The target is the FdxN element excision controlling factor protein from Cyanobacteriota.

Target sequence: MDKLNLYRELIQKLLTARAKLRSKSDPVESQTIFDTTKDHYQLVHVGWKDSSTRIYGCVLHIDIKDGKIWVQHDGTEDAIADQLVSEGVPKQDIVIAYHAPHVRQYTEFAVG

Starting nanobody, numbered sequentially along the chain: EVQLVESGGGLVQAGGSLRLSCVASGITLENGWNAWYRQPPGNERDWVATIIVDETNYADSVKGRFTVSRDNAKNTLYLQMNSLEPEDTATYYCWDFLEEIWGQGTLVTVSS

Predicted complex (target, then binder):
Amino acid sequence: MDKLNLYRELIQKLLTARAKLRSKSDPVESQTIFDTTKDHYQLVHVGWKDSSTRIYGCVLHIDIKDGKIWVQHDGTEDAIADQLVSEGVPKQDIVIAYHAPHVRQYTEFAVG
Amino acid sequence: EVQLVESGGGLVQAGGSLRLSCVASGITLENGWNAWYRQPPGNERDWVATIIVDETNYADSVKGRFTVSRDNAKNTLYLQMNSLEPEDTATYYCWDFLEEIWGQGTLVTVSS
């Protein structure tokens, strides 16, 4: 199994686990949306919080691009990039894509 | 049955070296994703080192002192630990990403 296939497996496992953190009694759904062909991976919250409050939005958006994991959006309190590192993904294989390109050089993560 | 069995732990003086082994059965480690974690007394389990296919990555606290390697013929993961410090005292665990299994652990005690 090559490294990118292992990264695909990791990303799917992490987002699936995050989707399961919501209570089954919670009226708002957590949906995983995976395109393993083009390497786009999302976690979306969707539903009605109550009789009049609509919830719809992307919580996490991760791509595999140019041989690296690109974190395009992270709306969580526990940063997904830190979780990837704790799983042993080298920081140089992770791009914090929601940071502007010019600031990425000031971290240990990849520029692109 | 899938098993990971760690060995090689023991008592060692600061500055010393140990080599830990993790023998796998029921799975093949070659081209896999394997890691060493450690749990210091009274603390949470911390990531130490990872090998993904043939690429290695290390926690900052062990870089330059520890080396992870794999012997595919023996289906064994190794952790060479050099320049040991009292802070390295922990139970060390072998982990397999694809099967999501842990070994039983091997205790390393580093005396000052």

Nothing here is measured in a lab: the structures are computed, and each effect is judged from the predicted interface.

The binder's Ile52 in CDR2 grazes target Lys3, Leu6, Tyr7 and Gly88, while its Phe97 in CDR3 rests on target Glu9, Leu10 and Lys13. What does I52M/F97Y do?

Prediction: Computed binding goes down, and no reliable pose emerges. The flexible methionine or the added hydroxyl may fit poorly against the target helix, but the trial cannot separate them.

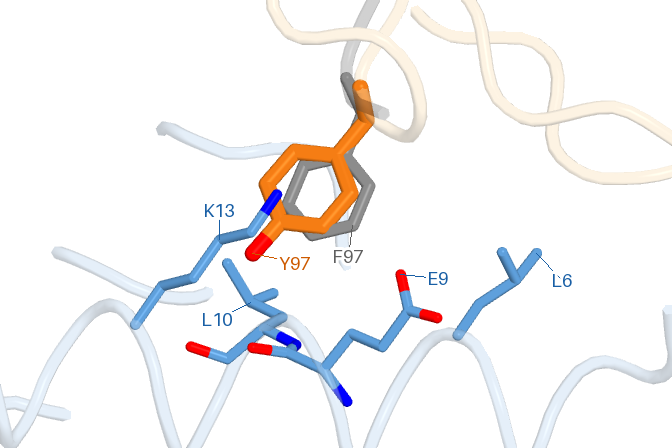
F97Y with target Leu6, Glu9, Leu10 and Lys13; in close-ups the old side chain is gray, the new one orange and target residues blue. Throughout, dashed lines are the polar contacts of just the one model drawn; the text goes by what most predictions agree on, which may be fewer bonds.

Thr50 in the binder's CDR2 lies against Gly88 in a target loop. How does T50Y fare?

Prediction: It comes out behind, without a dependable pose. Glycine lets a partner approach its backbone closely, probably leaving too little room for a ring.

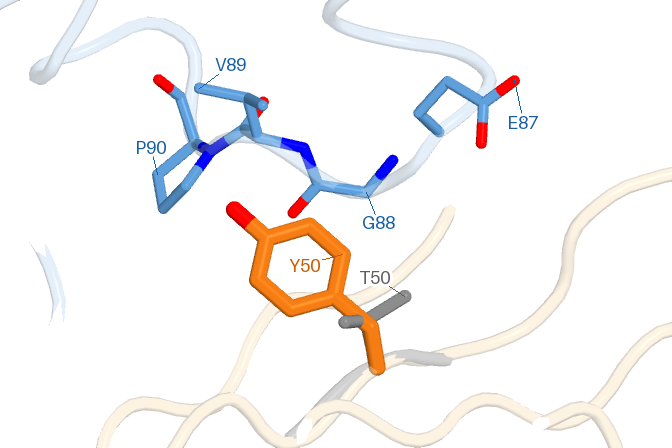
T50Y overlaid on the parent's pose, with target Glu87, Gly88, Val89 and Pro90.

Near Thr50, the binder's Asn57 hydrogen-bonds to the backbone of target Gly88 and touches Pro90. What about T50D/N57M?

Prediction: The effect is strongly negative, and the binder's placement becomes uncertain. Methionine cannot replace the amide's hydrogen bond, and aspartate may bury a charge against the loop. Either could be responsible.

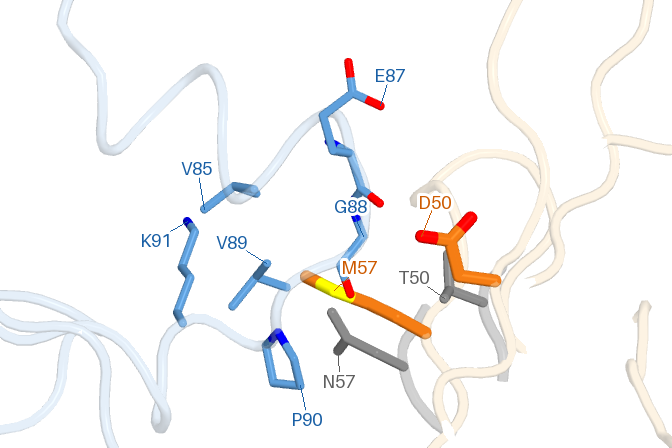
T50D/N57M with target Val85 and Glu87 through Lys91.

The binder's Asn31 in CDR1 only brushes target Met1 and Leu6, and Thr50 still sits on target Gly88. What follows from N31D/T50S?

Prediction: Computed binding goes up, and this becomes the parent sequence. Asp31 remains peripheral, Ser50 touches Gly88 more lightly, and binder Phe97 gains target Leu6. Removing a methyl group may let the binder settle closer, though neither mutation is tested alone.

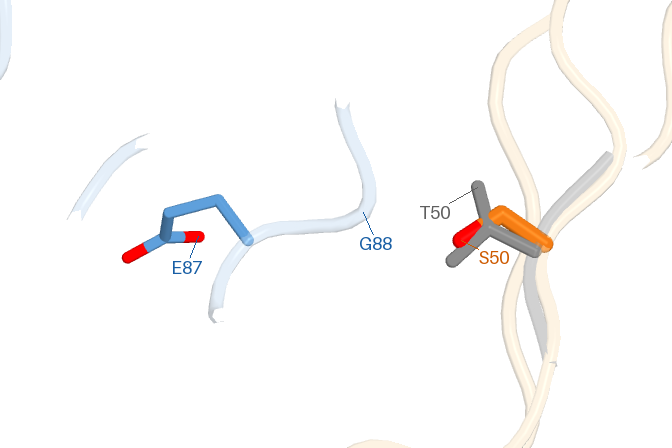
T50S with target Glu87 and Gly88.

Trp33 in the binder's CDR1 covers target Leu6, Tyr7, Leu10, Gly88 and Val89, and its Glu100 in CDR3 forms a salt bridge with target Lys13. Where does W33S/E100D lead?

Prediction: The calculation disfavors it, and the binder adopts a different pose. Ser33 hydrogen-bonds to target Gln83, while the shorter Asp100 finds no lasting partner. Losing both the large ring and the salt bridge plausibly undermines the original arrangement.

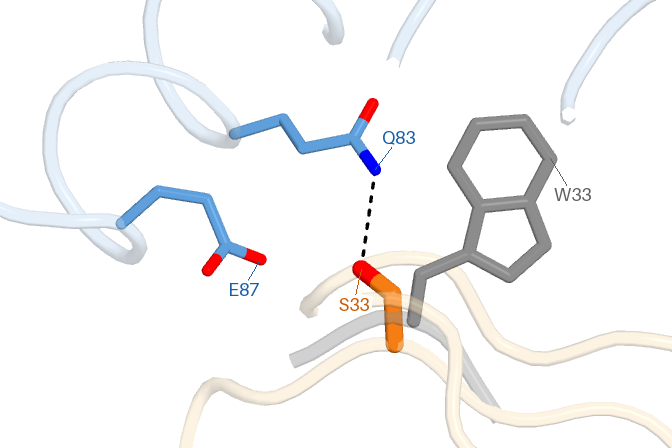
W33S with target Gln83 and Glu87, the old binder overlaid on the new pose.

With binder Asp31 skimming target Met1 and Leu6, and Glu100 paired with target Lys13, what happens with D31E/E100Y?

Prediction: It falls far behind. Glu31 stays marginal, Tyr100 hardly reaches Lys13, and binder Asn57 loses its hydrogen bond to target Gly88. The salt bridge seems to be given up with little packing in return.

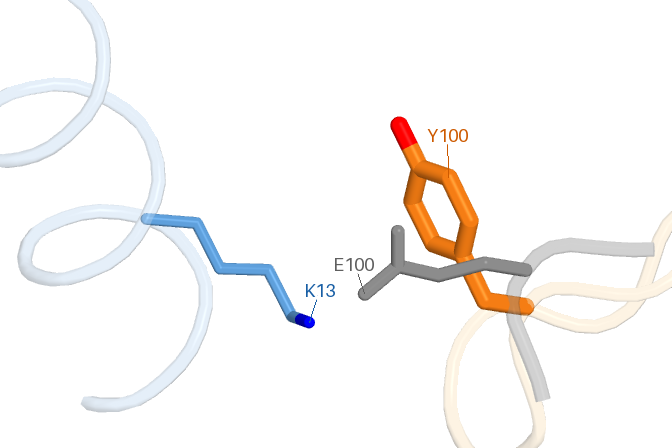
E100Y with target Lys13.

Trp33 spans the target's first helix and its Gly88 loop, while Val53 in the binder's CDR2 contacts target Asp2 and Lys3. How does W33L/V53L compare?

Prediction: It is far inferior by the score and has no trustworthy pose. Both positions stay hydrophobic, so shape may be the issue: leucine lacks tryptophan's flat face and reaches farther than valine.

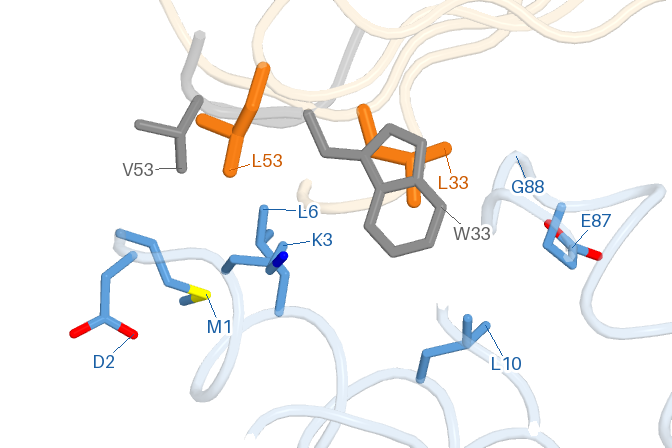
W33L/V53L with target Met1, Asp2, Lys3, Leu6, Leu10, Glu87 and Gly88.

The binder's Asp31 lies loosely by target Met1 and Leu6, and its Val53 leans on target Asp2 and Lys3. What is the effect of D31S/V53D?

Prediction: The effect is negative. Ser31 makes a backbone-to-backbone hydrogen bond with Met1, but Asp53 only skims the target's N-terminus. Lost valine packing, perhaps with repulsion from Asp2, may outweigh the new bond.

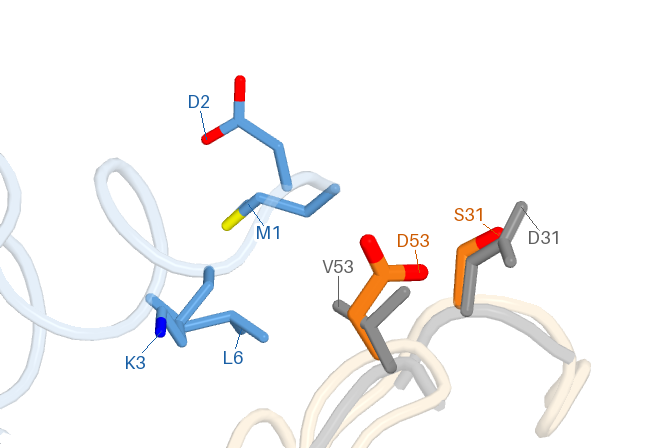
D31S/V53D with target Met1, Asp2, Lys3 and Leu6.

Gly32 in the binder's CDR1 makes slight contact with target Leu6, and Val53 again starts against target Asp2 and Lys3. What does G32W/V53D bring?

Prediction: Computed binding drops sharply, with no settled pose. The previous trial also carries Asp53 and loses less, so tryptophan may add a clash or distort CDR1.

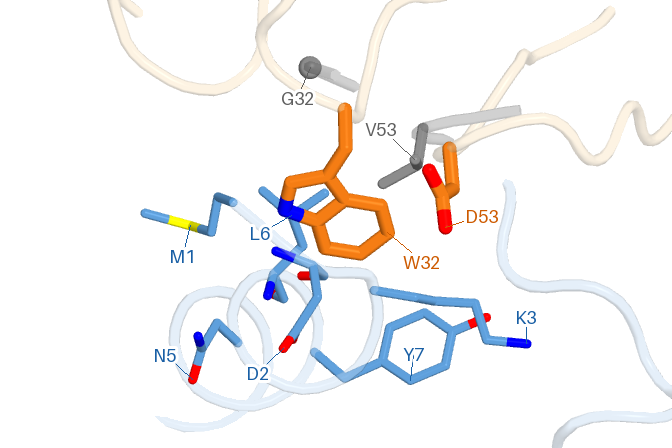
G32W/V53D overlaid on the parent's pose, with target Met1, Asp2, Lys3, Asn5, Leu6 and Tyr7.

Return to binder Asp31, near target Met1 and Leu6, and Val53, on target Asp2 and Lys3. What if the mutations are D31G/V53N?

Prediction: The variant comes out behind. Gly31 also forms the backbone bond with Met1, while Asn53 makes only glancing contacts and leaves Lys3. Asparagine is neutral, so lost nonpolar packing fits these results better than charge alone.

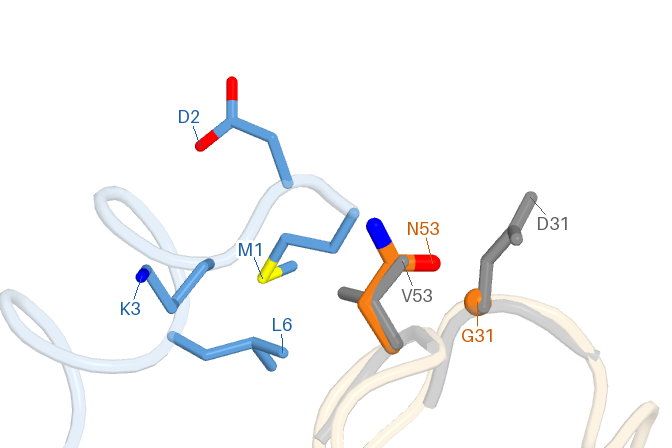
D31G/V53N with target Met1, Asp2, Lys3 and Leu6.

In the parent sequence, Phe97 lies across target Leu6, Glu9, Leu10 and Lys13, and Glu100 holds its salt bridge to that lysine. How does F97L/E100W turn out?

Prediction: The calculation favors it, making it the new parent sequence. Leu97 nestles against Leu6 and Leu10, and Trp100 covers Leu10 and Lys13. Binder Leu98 gains target Glu9, framework Tyr37 hydrogen-bonds to target Glu87, and binder Asp60 no longer sits near the like charge of target Glu108. The smaller leucine may make room for tryptophan, whose broad ring can pack along lysine's hydrocarbon stem. The gain belongs to the pair.

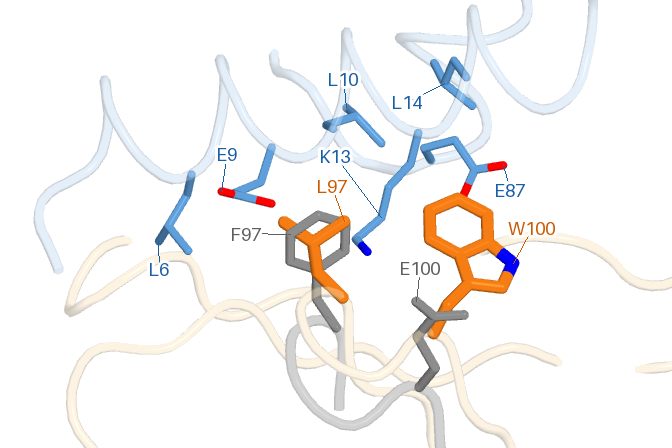
F97L/E100W with target Leu6, Glu9, Leu10, Lys13, Leu14 and Glu87.

The binder's Trp33 still touches target Leu6, Tyr7, Leu10, Gly88 and Val89. What does W33F do by itself?

Prediction: It is superior by the score and is carried forward. Phe33 gives up Leu10, picks up target Glu87 and keeps the rest. Binder Ser50 now packs against Gly88 and hydrogen-bonds to its backbone, while Asn57 loses that bond. A smaller ring probably lets the loop approach while preserving the aromatic face that serine and leucine lack.

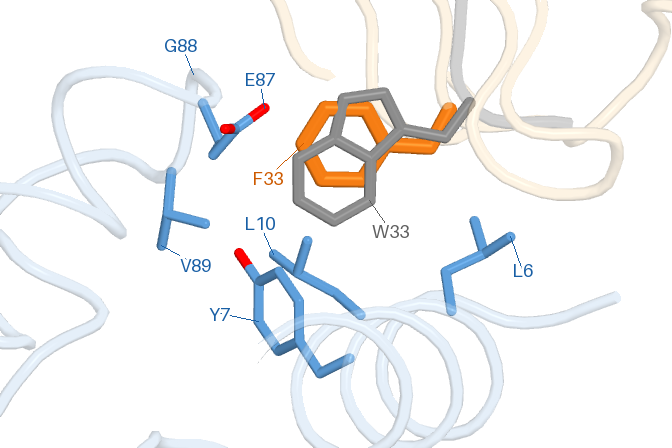
W33F with target Leu6, Tyr7, Leu10, Glu87, Gly88 and Val89.

Binder Asn57 now rests on target Pro90, and Leu97 on target Leu6, Leu10 and Lys13. What comes of N57Y/L97V?

Prediction: Computed binding goes down. Tyr57 hydrogen-bonds to target Lys3 and touches Pro90 and Gln92, while Val97 keeps Leu10 and meets Glu87 but leaves Leu6 and Lys13. Framework Tyr37 trades its bond to Glu87 for one to the Gly88 backbone, and Trp47 lifts off target Ser86 and Gly88. The new contacts apparently do not repay the lost packing.

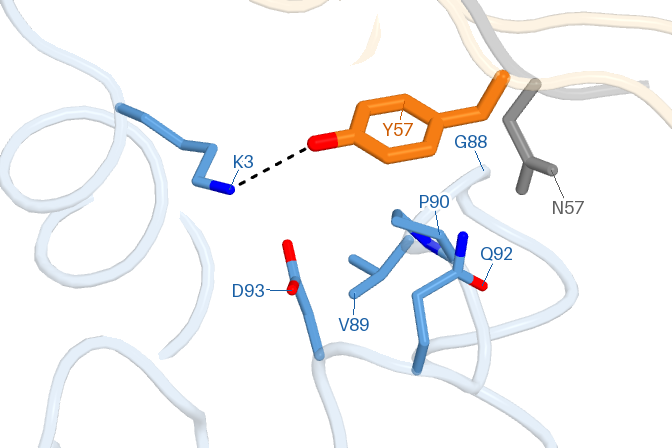
N57Y with target Lys3, Gly88, Val89, Pro90, Gln92 and Asp93.

In the current parent sequence, Ile52 sits against target Lys3 and Tyr7. How about I52W?

Prediction: It is heavily disfavored by the calculation, and no convincing pose remains. The space beside the helix is likely too tight for tryptophan.

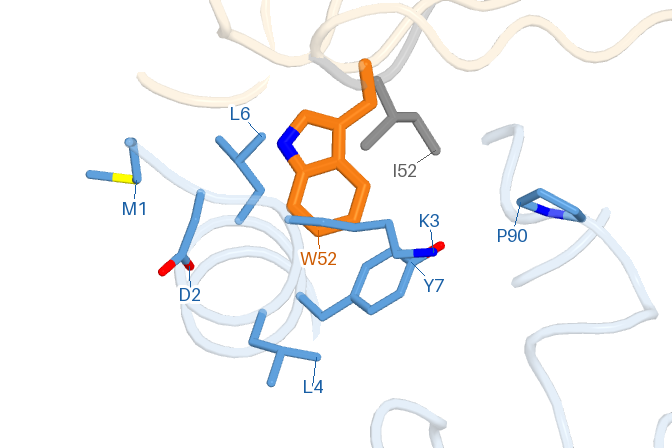
I52W overlaid on the parent's pose, with target Met1 through Leu4, Leu6, Tyr7 and Pro90.

The binder's Asp31 still grazes target Met1 and Leu6, while Ser50 hugs target Gly88 and bonds to its backbone. What does D31E/S50R change?

Prediction: The effect is large and negative, with the pose left in doubt. Arginine probably crowds the loop, as tyrosine seems to. Glu31 may contribute, since both variants carrying it fall far behind.

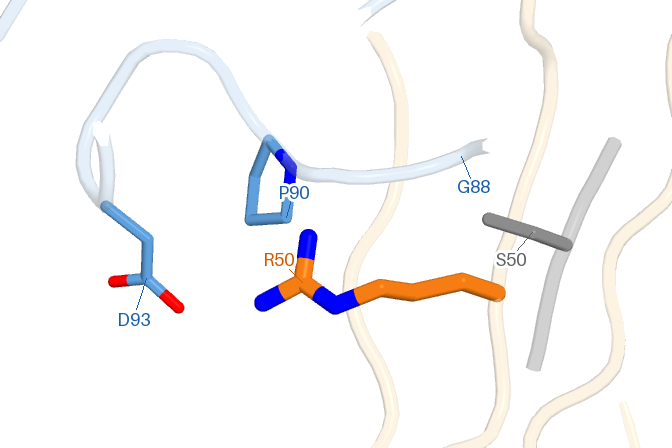
S50R with target Gly88, Pro90 and Asp93.

Given the light touch of binder Asp31 on target Met1 and Leu6, what does D31S do alone?

Prediction: Computed binding is essentially unchanged, and the parent sequence stays. Ser31 is just as peripheral, although binder Tyr37 gains a hydrogen bond to the backbone of target Glu87. This points to Asp53 as the liability in D31S/V53D, though the parent differs there.

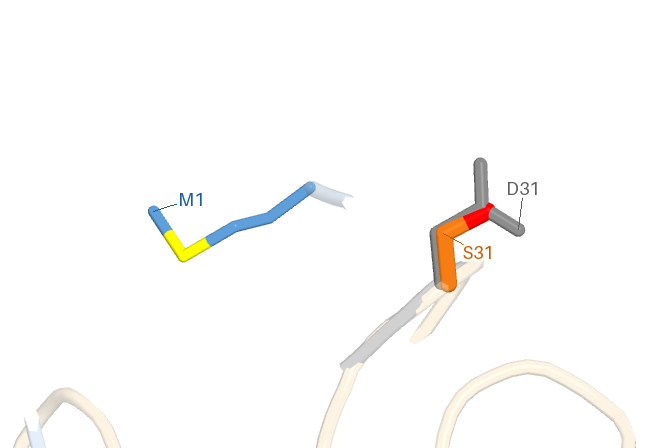
D31S with target Met1.

Glu55 in the binder's CDR2 forms a salt bridge with target Lys3 but also lies near the negative target Asp93. What is the result of E55L?

Prediction: It comes out about level and is not kept. Leu55 settles on target Pro90, and binder Asn57 regains its hydrogen bond to target Gly88. These gains and the relief of repulsion may offset the lost salt bridge.

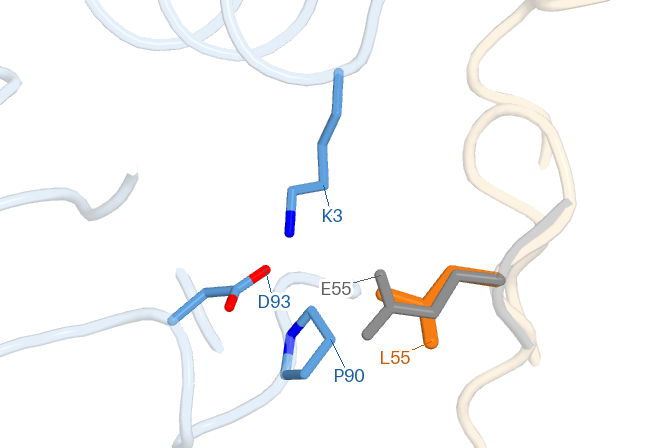
E55L with target Lys3, Pro90 and Asp93.

The binder's Leu97 contacts target Leu6, Leu10 and Lys13. What happens when L97F restores the starting residue?

Prediction: Computed binding falls steeply, and the binder has no secure placement. Phenylalanine fits in earlier designs, so its surroundings evidently matter. With Trp100 now on Leu10 and Lys13, the rings may compete for space.

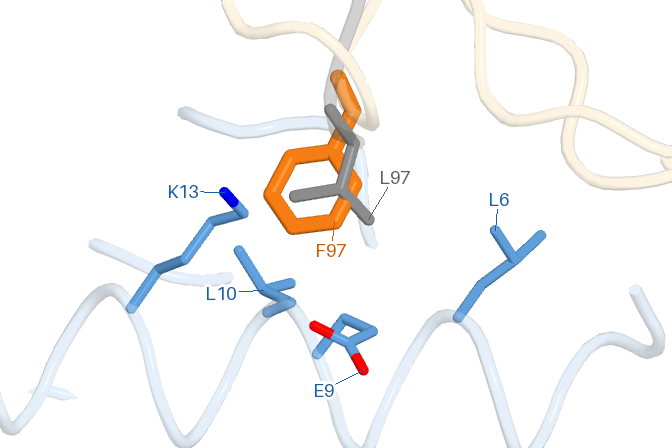
L97F with target Leu6, Glu9, Leu10 and Lys13.

The best design overall carries N31D/W33F/T50S/F97L/E100W. It comes out far ahead of the start in the prediction, with an interface modelled at moderate confidence.

Final sequence: EVQLVESGGGLVQAGGSLRLSCVASGITLEDGFNAWYRQPPGNERDWVASIIVDETNYADSVKGRFTVSRDNAKNTLYLQMNSLEPEDTATYYCWDLLEWIWGQGTLVTVSS

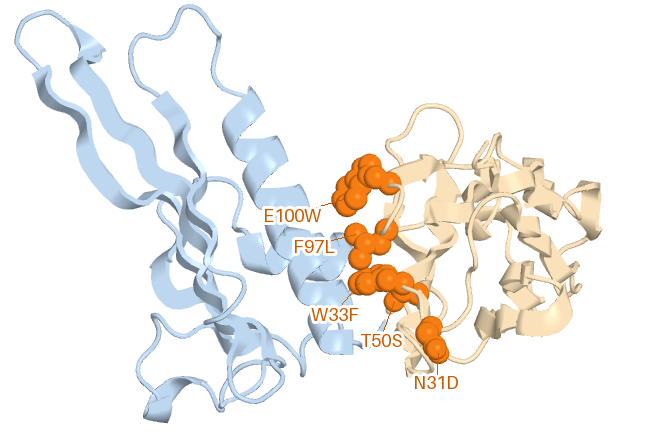
The final complex, with the target pale blue, the binder pale orange and side chains that differ from the start as orange spheres.

The predictions favor closely fitted nonpolar side chains along the target's first helix. Binder Leu97 and Trp100 work as a pair over target Leu6, Leu10 and Lys13, with Leu98 alongside. Binder position 33 bridges that helix and the Gly88 loop and does best with an aromatic ring, phenylalanine ahead of tryptophan. Compact Ile52 and Val53 suit the target's N-terminal end.

At target Ser86 through Gly88, the predictions favor a small, uncharged hydrogen-bonding residue at binder position 50, supported by framework Tyr37 and Trp47. Position 31 accepts aspartate or serine, and position 55 glutamate or leucine. They disfavor bulk at 50 and 52, and phenylalanine at 97 beside Trp100. On the weaker evidence of paired mutations, they also argue against glutamate at 31, tryptophan at 32 and polar residues at 53.